# A minibinder at the surface of a Ruminococcus CenC domain

The starting design was a 79-residue minibinder built largely of β-strands, and it could not be placed with confidence on its target, a carbohydrate-binding CenC domain protein from Ruminococcus.

Target sequence: MTFSTQGKGIFLVYKANSSGMGTVQINVNGKQSTISGNKQYTWGGPDADLAYIQDTTGTLNVSISMQNASSDFTIWGIGVIQ

Starting binder: GRNKFVTLFFYPNSSDDSELEAKKYLASSREGNTFYLDPVFRAKDKNGRWKEVTVTVTITEDDDGNVTLTTSTTERDLN

Every structure and every effect on binding described here was computed, and none was measured. Each mutant was made from the current lead, the best design up to that point, and compared with it.

## The first strand and the loop after it

F9P replaced a phenylalanine in the binder's first strand, whose contacts were unknown because the pose was uncertain. The calculation was indifferent, and the start remained the lead. Proline lacks the backbone NH used in strand pairing, but this mutant had no reliable placement either, so no structural explanation was possible.

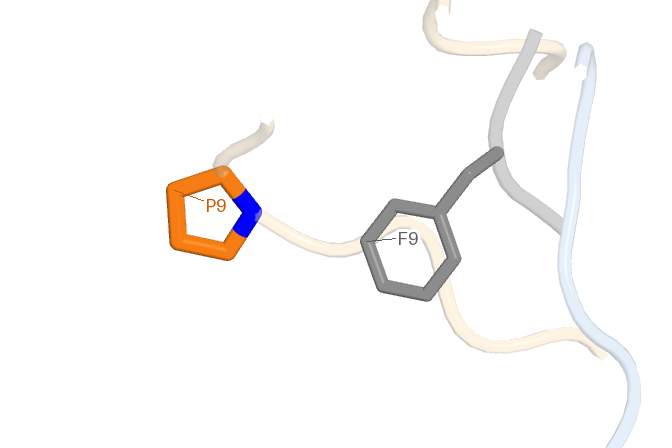
F9P, with the old binder laid onto the new pose, the old side chain gray and the new one orange; target residues, blue in close-ups, are too distant to appear here. These views use one predicted model apiece and draw its polar contacts as dashes; the text goes by what most predictions agree on, which may be fewer bonds.

F5S changed another phenylalanine in that strand, again with no assignable contacts. It was favored by the calculation and became the current lead. The binder now had a defined position, with S5 hydrogen-bonded to target Q82 both backbone to backbone and through a side chain. A small polar residue probably let the strand settle where the bulky ring had not.

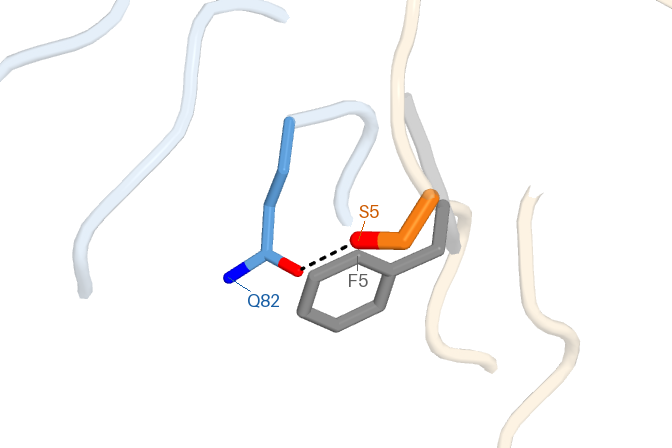
F5S beside target Q82.

P12K altered a loop proline that had no consistent partner on the target. The mutant ranked about level and was not kept. K12 found no partner either. Binder G1 and N3 lost their hydrogen bonds to target K8, and N3 left target I81, while binder K4 met target Q82 and neared the like-charged K8. These shifts apparently had little net cost.

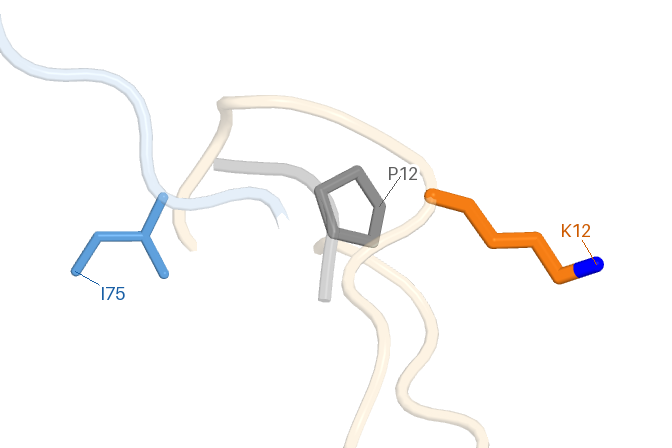
P12K near target I75.

## The sheet face and nearby loops

V55L lengthened a side chain in the binder's sixth strand that rested on target P46. The calculation favored it strongly, and it joined F5S in the current lead. L55 reached target V13 and D47 as well as P46. Binder L37 gained contact with target F11 and binder G1 formed a backbone hydrogen bond with target D55, although binder L20 left target W76. The longer side chain probably filled space between the two sheets and improved the seating of the whole binder.

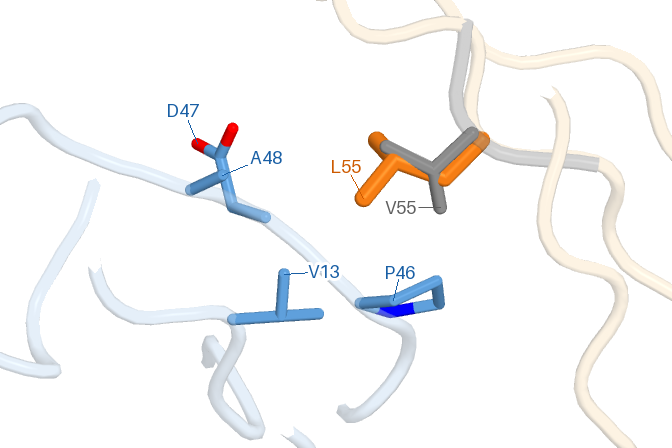
V55L among target V13, P46, D47 and A48.

A43G removed a methyl group in the fifth strand that lay against target W43. This change was disfavored and set aside. G43 made no lasting contact, binder K51 also left W43, and binder G1 and L37 lost target D55 and F11, respectively. Both the missing packing and glycine's flexibility may have loosened the strand.

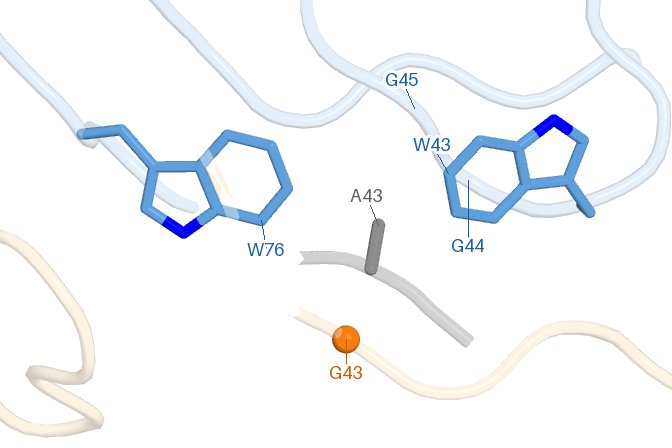
A43G with target W43, G44, G45 and W76.

N13V replaced a loop asparagine that did not regularly touch the target. The calculation showed no preference, so the lead stood. V13 of the binder lay against target W76 and binder Y11 reached target M1, but binder L55 lost target V13. The gains and the loss may have balanced.

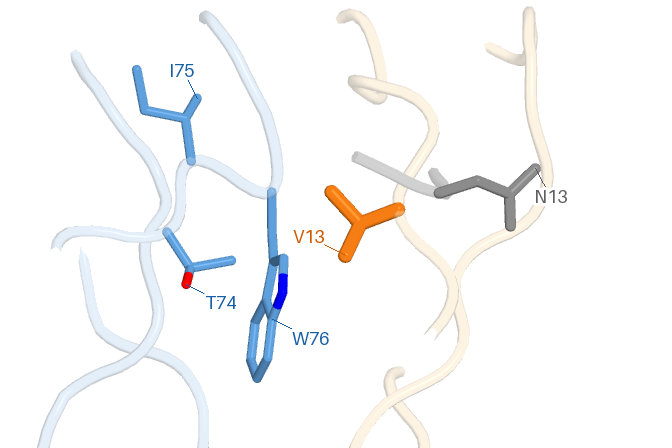
N13V near target T74, I75 and W76.

## The N-terminus and the hydrophobic center

N3W changed an asparagine that hydrogen-bonded to target K8 and leaned on target I81. It was disfavored by the calculation, and N3 stayed. The indole touched both residues without forming that bond. Binder G1 lost its bonds to target K8 and D55, and binder L37 left target F11, though binder V67 gained target L50. The large ring probably displaced the end of the chain.

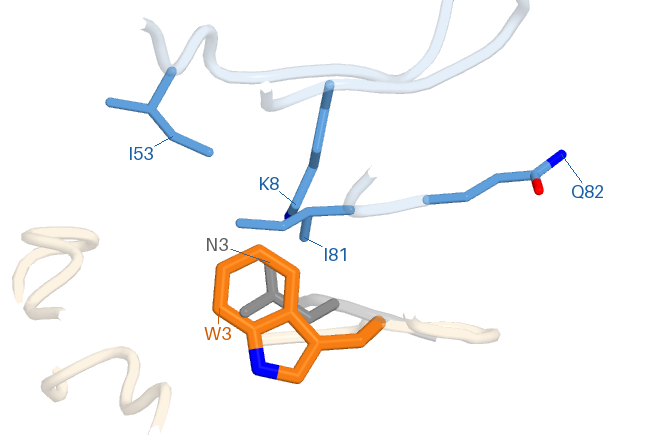
N3W with target K8, I53, I81 and Q82.

F41Q replaced a fifth-strand ring nestled among target V13, P46 and W76. The calculation disfavored it strongly, and it was dropped. Glutamine only grazed W76, and the binder shifted. Its F10 took up target V13 and W76, while its G1, F9 and L37 lost contacts with target D55, V80 and F11, respectively. F41 appeared to anchor the pose on a nonpolar patch poorly suited to an amide.

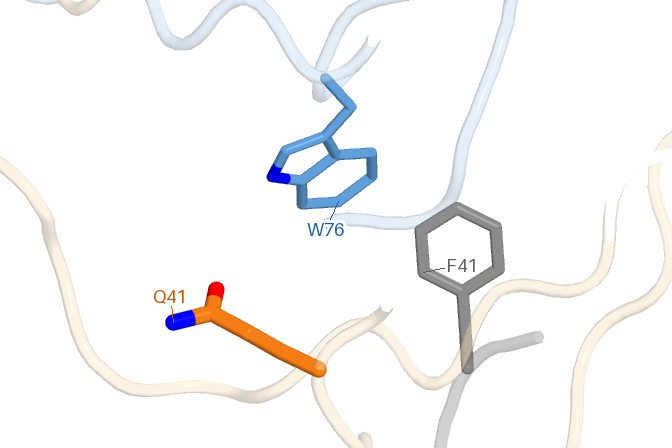
F41Q beside target W76, with the old binder laid onto the new pose.

## The paired strand and its surroundings

S5R exchanged the serine bonded to target Q82 for a long, positively charged residue. The mutant was disfavored and discarded. R5 kept both kinds of hydrogen bond to Q82, but binder G1 lost target K8 and D55, and binder N3 lost its bond to K8. Arginine's bulk, perhaps with its charge, seemed to unsettle the neighboring N-terminus.

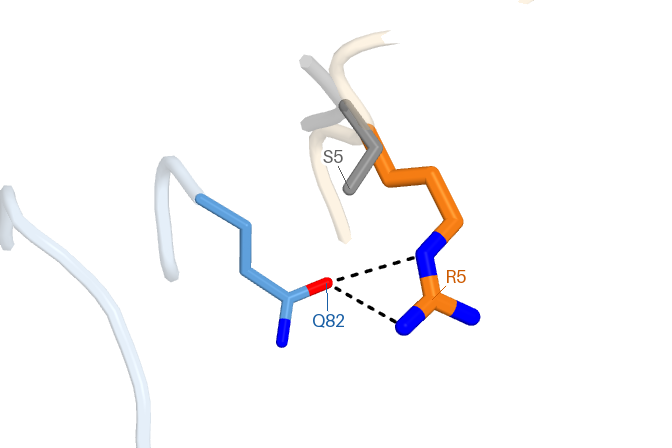
S5R beside target Q82.

L8A shortened a first-strand leucine that lay across target F11, V13, G77 and I78. It was neither favored nor disfavored, and L8 was retained. Alanine merely brushed target F11, I78 and G79, and packing was lost between binder F9 and target V80 and between binder L55 and target V13. However, binder F10 gained target V13 and G77, and binder Y11 also reached G77. These aromatic neighbors may have compensated.

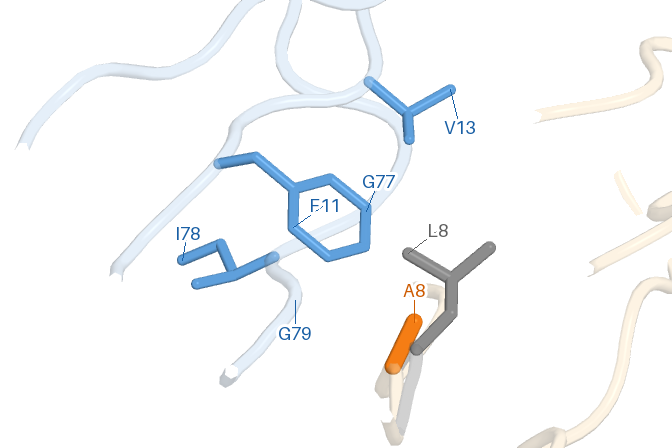
L8A with target F11, V13, G77, I78 and G79.

D45L made a fifth-strand residue resting on target W43 hydrophobic. The calculation disfavored the change, and the lead kept aspartate. L45 still touched W43, binder Y11 gained target G77, and binder D17 formed a salt bridge with target K15. Meanwhile binder G1 lost target D55 and binder L55 lost target V13. The local contact did not explain the result, although these distant losses might have contributed.

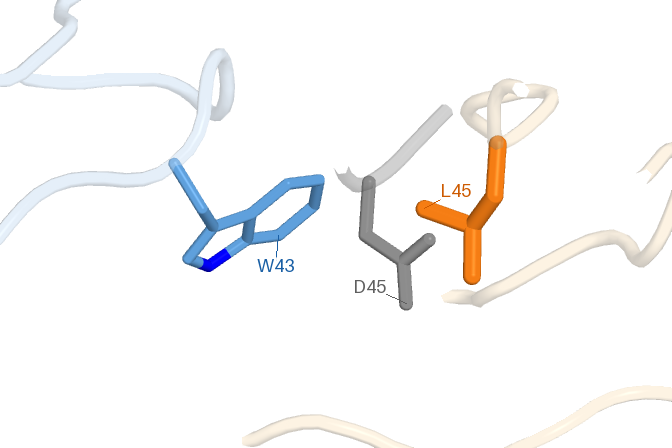
D45L beside target W43.

S5V put a branched, nonpolar residue in place of the serine that hydrogen-bonded to target Q82. It was disfavored and not carried forward. Valine kept the backbone pairing and touched Q82, but the side-chain bond disappeared, along with those from binder G1 and N3 to target K8 and from G1 to target D55. Binder K4 approached the like-charged K8, and binder L20 regained target W76. Extra bulk again seemed to disturb the N-terminus.

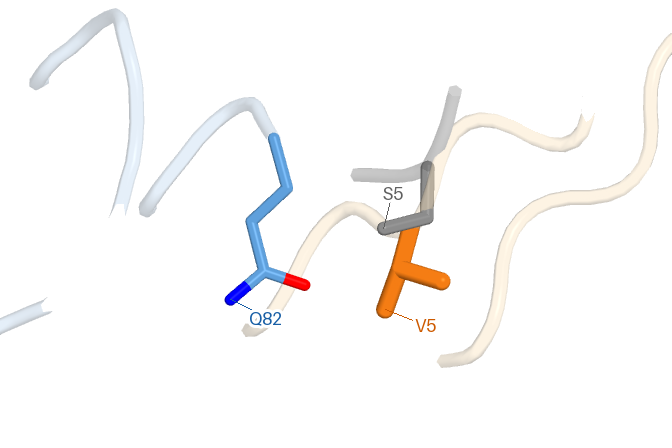
S5V beside target Q82.

D17I replaced a loop aspartate with no persistent target contact. The ranking hardly moved, and the lead was unchanged. I17 reached target M1 and I78, which suggested that extra hydrophobic contact at this edge was worth little.

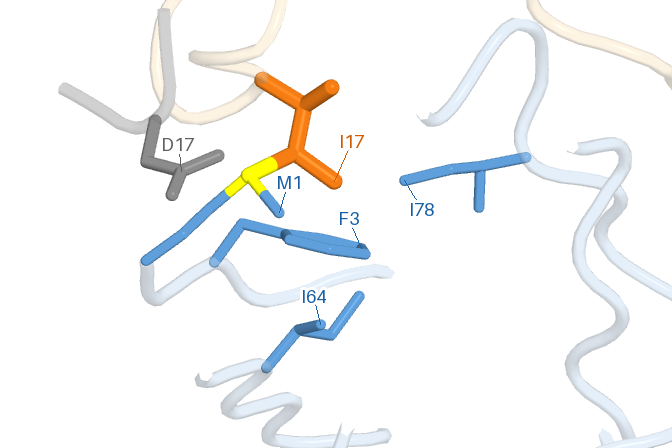
D17I with target M1, F3, I64 and I78, the old binder laid onto the new pose.

S5H introduced an imidazole ring where serine bonded to target Q82. The calculation disfavored it, so serine remained. Only the backbone bond to Q82 survived. Binder G1 and N3 lost the same bonds as in S5V, and binder K4 again neared target K8. Together, phenylalanine, arginine, valine and histidine suggested that this position needed a small side chain, and that hydrogen bonding alone was not enough.

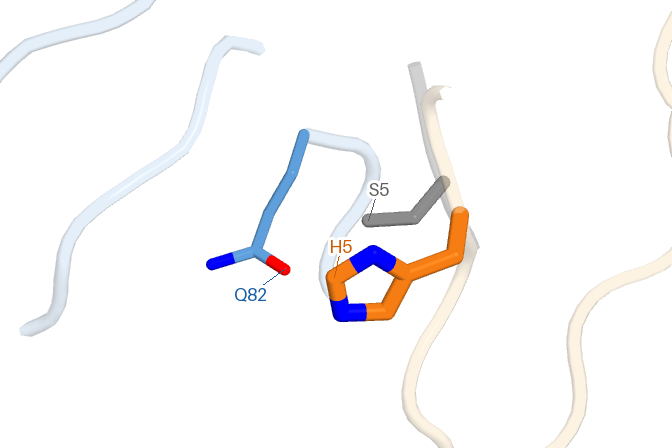
S5H beside target Q82.

N3I placed an aliphatic residue where asparagine bonded to target K8 and touched target I81. It was favored by the calculation and entered the current lead. I3 lay against both K8 and I81, giving up the hydrogen bond but disturbing no contacts elsewhere. Isoleucine probably matched I81 and the hydrocarbon stem of the lysine while, unlike tryptophan, leaving room for binder G1.

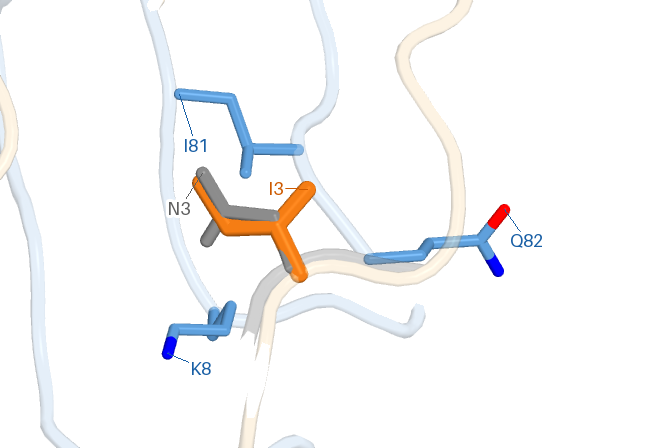
N3I with target K8, I81 and Q82.

L8Y enlarged the leucine that, in this lead, contacted target V13, G77 and I78. The mutant was disfavored and left behind. Tyrosine kept V13 and G77 and hydrogen-bonded to the backbone of target W76, but lost I78. Since alanine had been tolerated, an awkward fit of the large, polar-tipped ring was a likelier cause than lost packing alone.

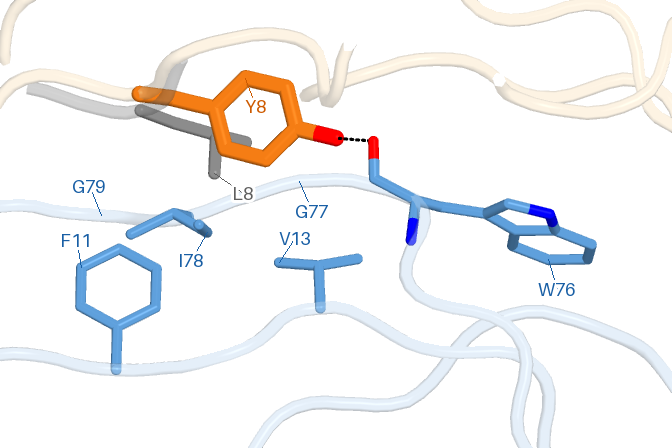
L8Y among target F11, V13, W76, G77, I78 and G79.

## The seventh strand

T71V swapped a hydroxyl for a methyl on a threonine that hydrogen-bonded to target D47 and touched target A48. The calculation rated the two designs about equally, and T71 stayed. Valine kept the contact with A48 but not the bond, which therefore seemed to contribute little.

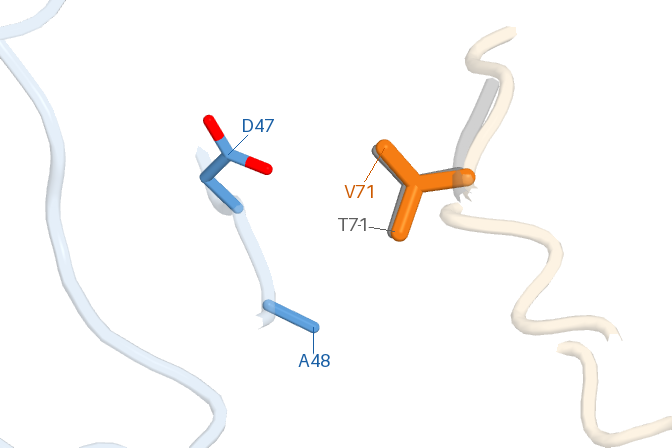
T71V beside target D47 and A48.

## The whole interface

The best design was N3I+F5S+V55L, which the calculation strongly favored over the start and placed confidently on the target.

Final binder: GRIKSVTLFFYPNSSDDSELEAKKYLASSREGNTFYLDPVFRAKDKNGRWKEVTLTVTITEDDDGNVTLTTSTTERDLN

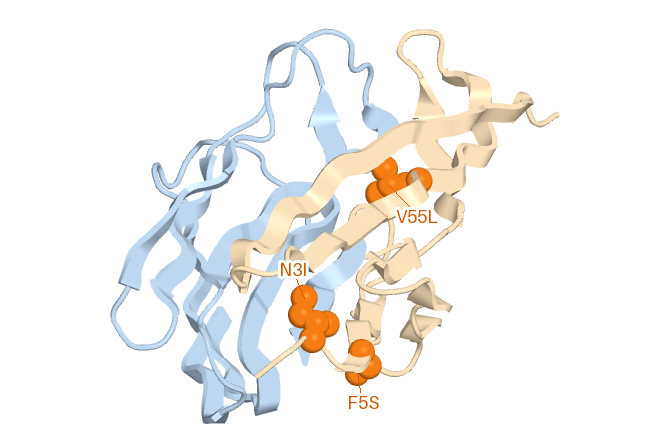
The final complex, with the target pale blue, the binder pale orange and the side chains that differ from the start as orange spheres.

The predictions favored a binder whose first strand and adjoining loop paired with the target backbone at W76, I78, V80 and Q82. Along that edge, they preferred a small polar serine at binder position 5 and a medium-sized hydrophobic isoleucine at position 3, leaving binder G1 able to bond with target K8 and D55.

Across the sheet, predicted binding was best with phenylalanine at binder position 41 and leucine at 55, covering target V13 and P46. Binder V6, L37, I59 and L69 surrounded target F11, while binder A43 and D45, both worth retaining, lay against target W43.

The calculations argued against glutamine at binder position 41, side chains larger than serine at 5, large aromatics at 3 or 8, glycine at 43 and leucine at 45. Added hydrophobic contacts from binder loop positions 13 and 17 brought no predicted benefit.